Mutating an antibody Fv against a Piscirickettsia MqsR family toxin

The target is a type II toxin-antitoxin system MqsR family toxin from Piscirickettsia.

Target sequence: MIKKGTSFTKPTYCLDSIKAEFDRVESLRMTGIASRSIAELDFTLQDVVDCIQELEDNNFYKTMAPYTKGFTANHDVYKINYLEVDLYIKFQKVKDFFIVSFKEE

Starting Fv, with heavy (H:) and light (L:) chains each numbered sequentially: VH: QVQLQQSGPELVKPGASVKISCKASGYTFTKYLVSWVKQRPGEGPEWIGRIKPSIGSTSSTGKFKDKATLTADKSSNTAYIHLSSLTSEDSAVYFCARTRPRNRLDYWGQGTTLTVSS VL: DIQMTQSPASLSASVGEAVTITCRLSENIFGYLAWYQQKQGKSPQLLVYRGNTLAEGVPSRFSGSGSGTQFSLKINSLQPEDFGTYYCQHVYDDIYTFGGGTKLEIK

A model of the two together, with the target as the first chain:
């Protein structure tokens, strides 16, 4: 029985599938929160694509079960030092992949 | 000490091409972006585009997509801009600048004067 | 499209005076501006980034402020070396854009 907000040590989603989806600016899908955070970092969308393409399996941090009522999918969390910024990047898939968070930690 | 050293002035004919170099030192070249900026006499700077040297990824304004090609050579820590089909409108000083998040073009080359004269 | 207006276009001031330069955006971009100084015949130099953070080695007489749609650069107690042209700069829609500039001259 898994409690809401429980962390896991294995990713829910294949990283290669995430990278295949987010290989172009036009294919990015982001929550409003992620989009705001990217703008506050003064990242371009090409910077986001480039960063995602540099993710490796050893950047995986944890998988989170949905904590908030109404979520139906796990979140995979990655951490990477990119352009000397320590980033916290969170993905989920319901029908399509989404960037849930893209922020400085 | 961070330094970006650009190639010297160019005097060229209309229709020609030119390649301007930007050699980086004093930092890890592959950990940053390099931007290229055009400045015509009496005008403000105009951003052309940037390259991520580690992977060769570029982005640029649509205005320059057919004019400028950005490349980098990791082994020599050098970024390049190739300008083609030159006209008098391309006469300007061209700068390279190290680019970081949070709007930082924090170190600039000395500039390369390009003169296109018939 | 986002419009950015840098003002004034030119400004005359004496050594020891304070001046303020402003950049205004037509809407909030949720990012911040950077400020650059350019002396005649030289490359631009970063002064302020993230709206209010001084770049390394920049004297404390420079300060940046603002958020949202209005950003300012203030120079307290002008020195002879402060005369030149100042530019704001933002990132929006994947384009780095410089302001029109403010030429600061000796009165």
């Amino acid at each position: 029985m898994i409690k809401k907000g429980t962390s896991f040590t294995k990713p829910t989603y294949c990283l290669d599938s995430i990278k295949a989806e987010f290989d172009r600016v036009e294919s990015l899908r982001m929550t409003g929160i992620a989009s705001r955070s990217i703008a506050e970092l003064d990242f371009t969308l090409q910077d986001v694509v480039d960063c995602i393409q540099e993710l490796e399996d050893n950047n995986f941090y944890k998988t989170m079960a949905p904590y908030t009522k109404g979520f139906t999918a796990n979140h995979d969390v990655y951490k990477i030092n990119y352009l000397e910024v320590d980033l916290y990047i969170k993905f989920q898939k319901v029908k399509d992949f989404f960037i849930v968070s893209f922020k400085e930690e | 000490q961070v330094q970006l050293q650009q190639s010297g002035p160019e005097l060229v004919k209309p229709g020609a091409s030119v390649k301007i170099s930007c050699k980086a030192s004093g930092y890890t070249f592959t950990k940053y972006l390099v931007s290229w900026v055009k400045q015509r006499p009496g005008e403000g700077p105009e951003w052309i585009g940037r390259i991520k040297p580690s992977i060769g990824s570029t982005s640029s304004t649509g205005k320059f997509k057919d004019k400028a090609t950005l490349t980098a050579d990791k082994s020599s820590n050098t970024a390049y801009i190739h300008l083609s089909s030159l006209t008098s409108e391309d006469s300007a000083v061209y700068f390279c600048a190290r680019t970081r998040p949070r709007n930082r073009l924090d170190y600039w080359g000395q500039g390369t004067t390009l003169t296109v004269s018939s | 499209d986002i419009q950015m207006t840098q003002s004034p276009a030119s400004l005359s001031a004496s050594v020891g005076e304070a001046v303020t330069i402003t950049c205004r955006l037509s809407e909030n971009i949720f990012g911040y501006l950077a400020w650059y100084q350019q002396k005649q015949g030289k490359s631009p130099q970063l002064l302020v980034y993230r709206g209010n953070t001084l770049a390394e080695g920049v004297p404390s007489r420079f300060s940046g402020s603002g958020s949202g749609t209005q950003f300012s650069l203030k120079i307290n107690s002008l020195q002879p070396e402060d005369f030149g042209t100042y530019y704001c700069q933002h990132v929006y829609d994947d384009i780095y854009t410089f302001g029109g500039g403010t030429k600061l001259e000796i009165k």

All structures here are predicted, and every outcome is computed from them rather than measured.

1. The mutations H:p.Leu33Phe and L:p.Ile29Ala are predicted to be very harmful. H:Leu33 in CDR-H1 originally packs against target Leu83, while L:Ile29 only grazes target Ala39. The variant cannot be placed reliably on the toxin, so the cause is unclear.

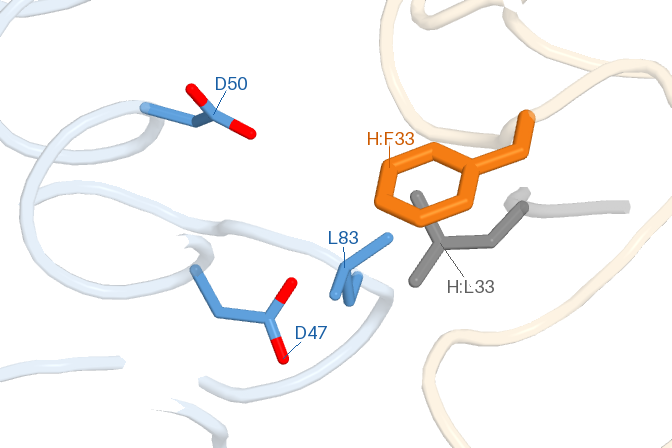
H:p.Leu33Phe near target Asp47, Asp50 and Leu83, with the old side chain gray, the new one orange and target residues blue. These views use one predicted model apiece and draw its polar contacts as dashes; the text follows the consensus of the predictions, so the two can differ.

2. With H:p.Lys31Ile, H:p.Asn103Glu and L:p.Asp94Thr, predicted affinity decreases sharply. No dependable complex emerges. H:Glu103 may repel target Asp42, which the asparagine contacts, and threonine may not reproduce the hydrogen bond from L:Asp94 in CDR-L3 to the backbone of target Leu45.

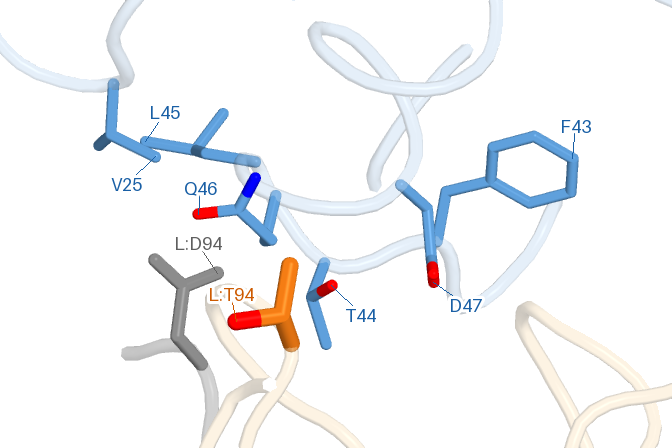
L:p.Asp94Thr, overlaid on the earlier pose, near target Thr44, Leu45 and Gln46.

3. Combining H:p.Tyr32Thr and H:p.Ser59Gly gives a large predicted loss. H:Tyr32 packs against and hydrogen-bonds to target Glu84, and H:Ser59 touches target Gln46. The shorter replacements probably cannot reach these partners, although the variant's placement is uncertain.

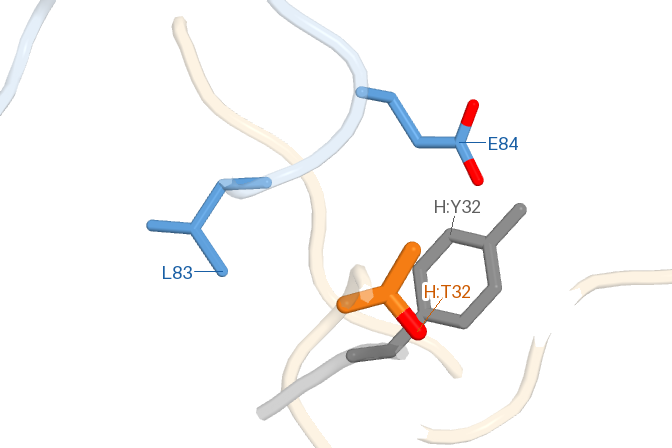
H:p.Tyr32Thr beside target Leu83 and Glu84.

4. The variant with H:p.Pro101Ser and L:p.Phe30Glu outperforms the starting design in silico and becomes the best design so far. Serine in CDR-H3 gives up the proline's packing against target Phe43, Leu83 and Val85, and L:Glu30 loses the contacts with target Arg36 and Glu40. Elsewhere, H:Ser54 gains a hydrogen bond to target Glu54, H:Ile55 packs against that glutamate, and H:Arg100 packs against target Glu84. The benefit may therefore be indirect.

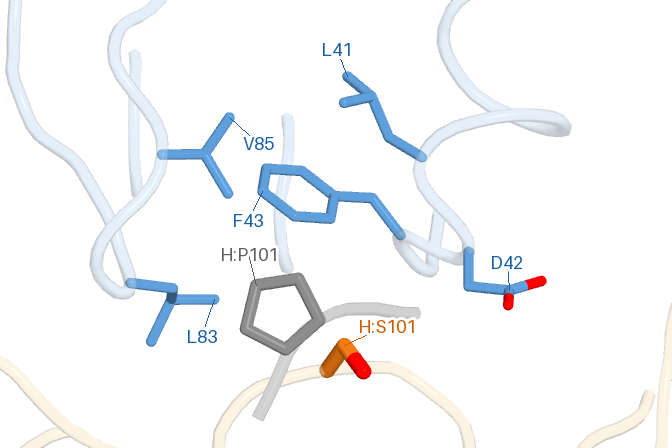
H:p.Pro101Ser near target Leu41, Phe43, Leu83 and Val85.

5. Predicted binding is greatly reduced by H:p.Ser54Glu, H:p.Ser101Arg and H:p.Asn103Arg. The binding mode is unresolved. Glutamate replaces a hydrogen-bond donor facing target Glu54, so repulsion is plausible, though the new arginines could also disturb CDR-H3.

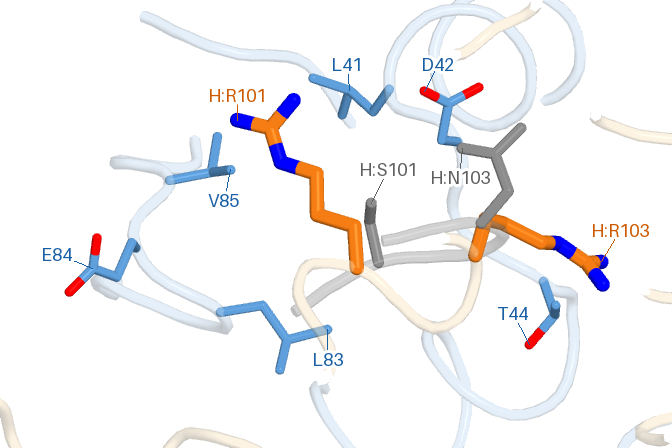
H:p.Ser101Arg and H:p.Asn103Arg near target Asp42, Leu83 and Val85.

6. Together, H:p.Lys52Tyr and L:p.Tyr32Ile are predicted to be helpful, and both are carried forward. In CDR-H2, the lysine's salt bridge to target Glu54 becomes a hydrogen bond, while the tyrosine packs against target Asp50, Glu54 and Tyr82. L:Ile32 rests against target Asp42, which its predecessor only brushed, and H:Arg102 gains a salt bridge to that aspartate. Closer packing at either site could explain the gain.

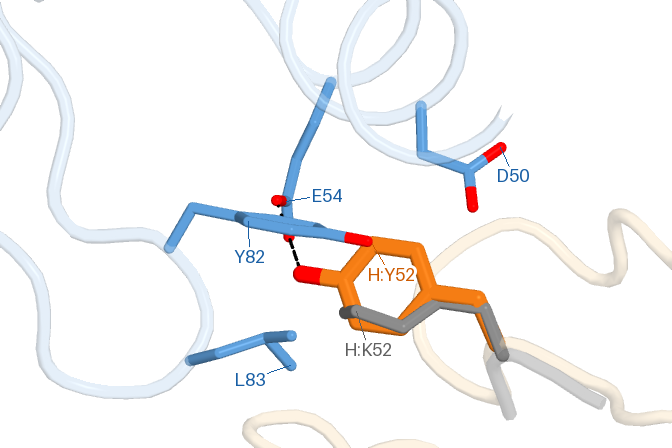
H:p.Lys52Tyr among target Asp50, Glu54 and Tyr82.

7. Introducing H:p.Ser101Asn and L:p.Asp94Ser is predicted to be strongly harmful. No reliable pose results. H:Ser101 has little target contact to lose, but L:Asp94 now hydrogen-bonds to the backbone of both target Leu45 and Gln46. These residues begin a helix, where exposed amide groups typically suit a carboxylate better than a hydroxyl.

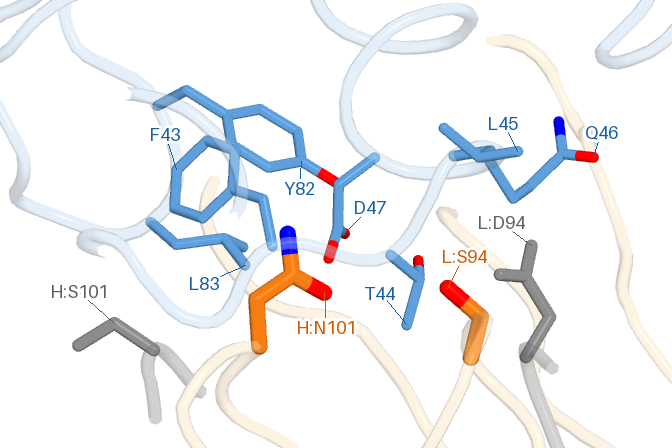
L:p.Asp94Ser and H:p.Ser101Asn, overlaid on the earlier pose, near target Leu45, Gln46 and Leu83.

8. With L:p.Arg50Tyr and L:p.Asp94Asn, the variant underperforms badly in silico. Its position on the toxin is uncertain. Tyrosine cannot retain the CDR-L2 arginine's salt bridge to target Asp42, and asparagine keeps the aspartate's shape but not its charge. Either loss could matter.

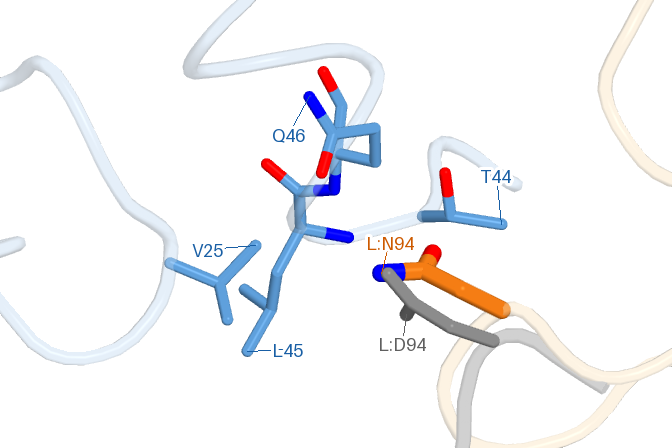
L:p.Asp94Asn, overlaid on the earlier pose, near target Thr44, Leu45 and Gln46.

9. The pair L:p.Arg50Lys and L:p.Asp94Leu brings a steep predicted loss. Again the complex is unresolved. Lysine preserves the positive charge near target Asp42, but a leucine side chain cannot accept hydrogen bonds, which makes L:Leu94 the likelier cause.

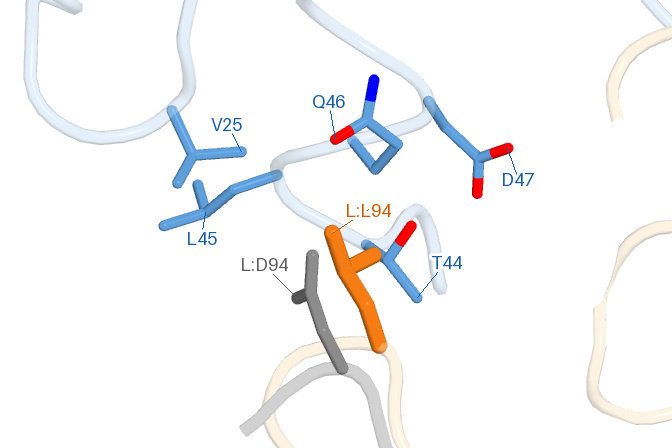
L:p.Asp94Leu, overlaid on the earlier pose, near target Thr44, Leu45 and Gln46.

10. Predicted binding is essentially unchanged by H:p.Leu33Tyr, H:p.Tyr52Lys and L:p.Ile32Val, so the best design so far stands. H:Tyr33 still contacts target Leu83 and adds hydrogen bonds to target Asp47, Asp50 and Tyr82. H:Lys52 restores the salt bridge to target Glu54 but packs less widely, and L:Val32 scarcely reaches target Asp42. Gains and losses appear to cancel.

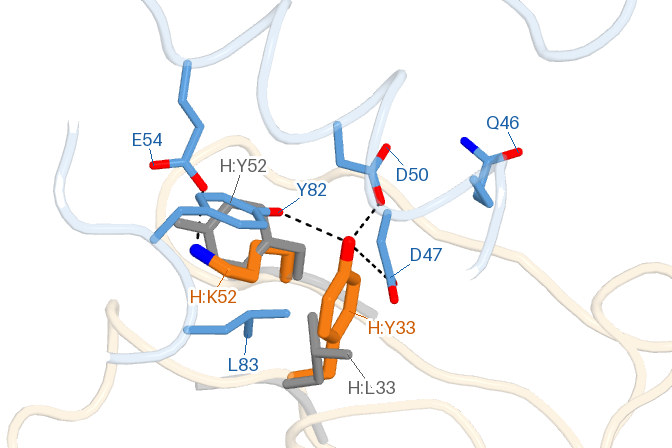
H:p.Leu33Tyr and H:p.Tyr52Lys near target Asp47, Asp50, Glu54 and Tyr82.

11. After H:p.Arg50Gln and L:p.Asp94Gln, predicted affinity decreases greatly. The variant has no convincing pose. Neutral glutamine cannot replace the salt bridges from H:Arg50 to target Asp47 and Asp50, and the carboxylate at the start of their helix is also removed.

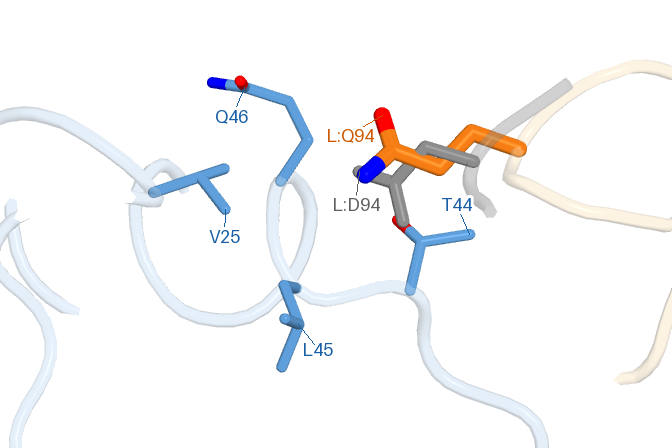
L:p.Asp94Gln near target Thr44, Leu45 and Gln46.

12. Pairing H:p.Arg102Gln with L:p.Asp94Gln is predicted to be very harmful. L:Gln94 still packs against target Thr44 and Leu45 but loses the backbone hydrogen bonds, suggesting that filling the space is insufficient. H:Gln102 also gives up the salt bridge to target Asp42 and a hydrogen bond to the backbone of target Glu40.

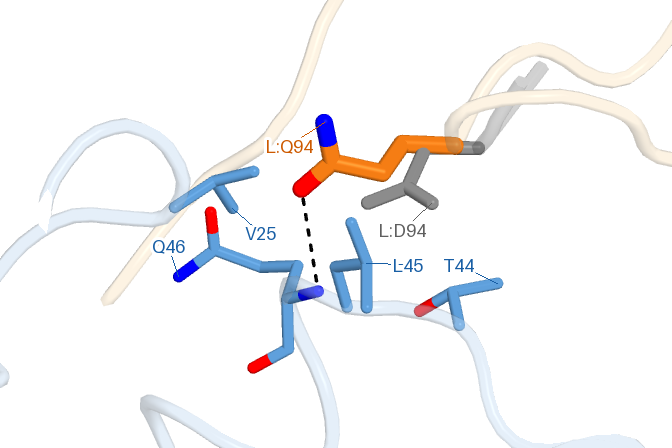
L:p.Asp94Gln beside target Val25, Thr44, Leu45 and Gln46.

13. A large predicted loss follows H:p.Tyr52Ser and H:p.Asn103Tyr. Serine only grazes target Asp50 and Tyr82 and no longer bonds to target Glu54, probably because it is too short. H:Tyr103 packs against target Asp42 but lacks the asparagine's hydrogen bond to its backbone.

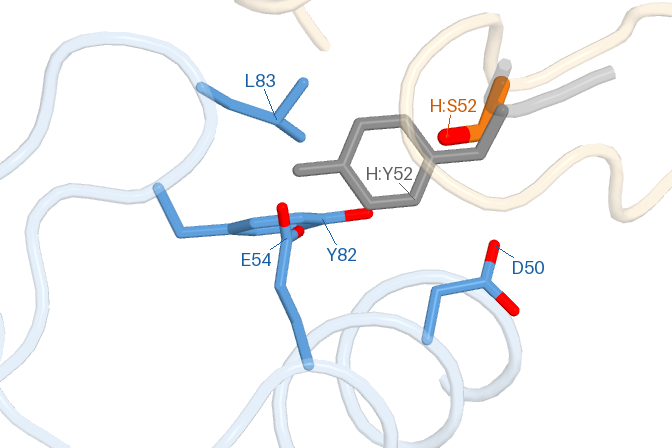
H:p.Tyr52Ser near target Asp50, Glu54 and Tyr82.

14. The variant carrying H:p.Leu33Ser and H:p.Ile55Gly underperforms by a wide margin in silico. It cannot be positioned with confidence. Both mutations remove nonpolar bulk, plausibly leaving gaps at target Leu83 and along the helix bearing target Asp50 and Glu54.

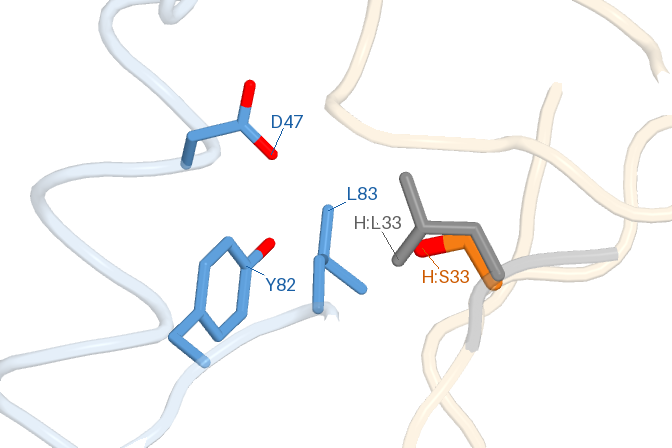
H:p.Leu33Ser, overlaid on the earlier pose, near target Asp47, Tyr82 and Leu83.

15. With H:p.Lys31Trp and H:p.Asn103Tyr, predicted binding is much reduced. The Fv shifts: H:Lys31 lay near target Asn81 and Leu83, whereas the tryptophan brushes target Thr44 through Gln46. H:Tyr103 makes no consistent contact, and L:Asp94 loses its backbone hydrogen bonds. The added bulk may disfavor the earlier orientation.

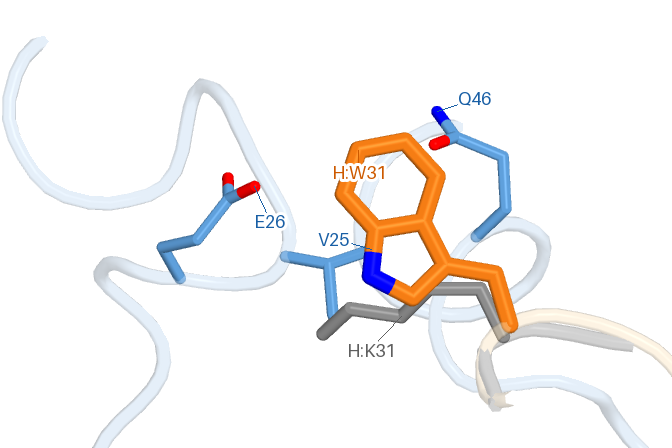
H:p.Lys31Trp near target Val25, Glu26 and Gln46, with the old binder overlaid on the new pose.

16. The mutations H:p.Arg50Lys and H:p.Tyr52Ser cause a major predicted loss. No trustworthy complex is obtained. Lysine may bridge target Asp47 and Asp50 less well than arginine's broad guanidinium group, but losing the tyrosine's packing could be enough by itself.

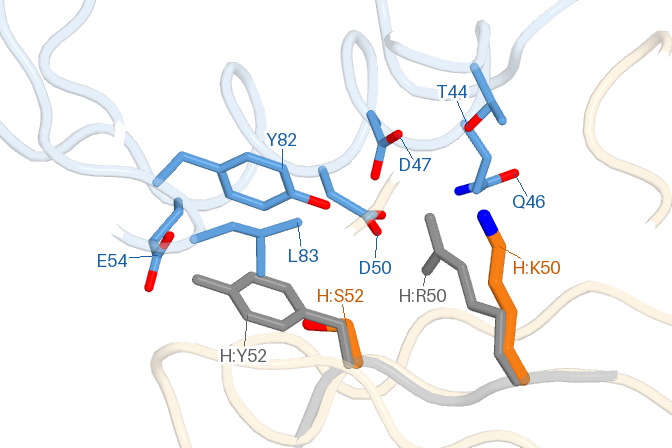
H:p.Tyr52Ser and H:p.Arg50Lys, overlaid on the earlier pose, near target Asp47, Asp50, Glu54 and Tyr82.

17. With H:p.Ser101Lys, H:p.Arg102Tyr and L:p.Tyr96Phe, predicted affinity increases, and all three are kept. H:Lys101 packs against target Val85, which serine hardly reached, and forms a salt bridge to target Glu104. H:Tyr102 gives up the arginine's polar contacts but still packs against target Asp42. Neither residue at L:96 consistently touches the toxin. The lysine is a plausible contributor, though no variant isolates it.

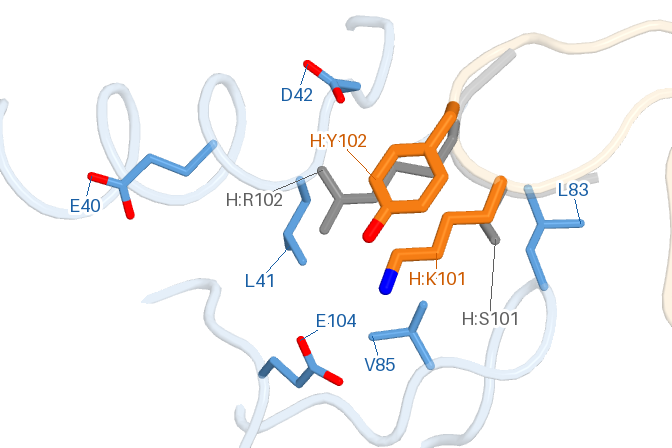
H:p.Arg102Tyr and H:p.Ser101Lys near target Asp42, Val85 and Glu104.

Variant 17 is the best overall, with predicted binding far better than at the start and a confidently modelled interface. Its net mutations are H:p.Lys52Tyr, H:p.Pro101Lys, H:p.Arg102Tyr, L:p.Phe30Glu, L:p.Tyr32Ile and L:p.Tyr96Phe.

Final sequence: VH: QVQLQQSGPELVKPGASVKISCKASGYTFTKYLVSWVKQRPGEGPEWIGRIYPSIGSTSSTGKFKDKATLTADKSSNTAYIHLSSLTSEDSAVYFCARTRKYNRLDYWGQGTTLTVSS VL: DIQMTQSPASLSASVGEAVTITCRLSENIEGILAWYQQKQGKSPQLLVYRGNTLAEGVPSRFSGSGSGTQFSLKINSLQPEDFGTYYCQHVYDDIFTFGGGTKLEIK

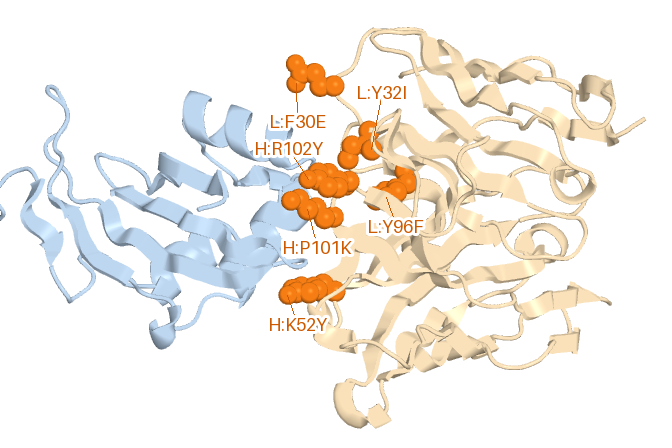
The final complex, with the target pale blue, the binder pale orange and side chains that differ from the start as orange spheres.

The predictions favor a binder that meets this acidic surface with positive charges and hydrogen-bond donors, supported by close packing. Along the helix, H:Arg50 pairs with target Asp47 and Asp50, while H:Tyr52, H:Ser54 and H:Ile55 cover target Glu54. Target Leu83 suits leucine at H:33, or tyrosine with its extra hydrogen bonds. Target Glu84 takes H:Tyr32 and H:Arg100, and target Glu104 takes H:Lys101. Target Asp42 is surrounded by L:Arg50, L:Ile32, H:Tyr102 and H:Asn103.

The start of the helix, at target Leu45 and Gln46, instead appears to want a short, negatively charged acceptor: every variant replacing L:Asp94 is a large predicted loss. The predictions also discourage replacing H:Arg50 or H:Asn103, putting very small residues at H:33, H:52 or H:55, and pointing acidic side chains at target Asp42 or Glu54. Because every variant combines mutations, these preferences remain inferences.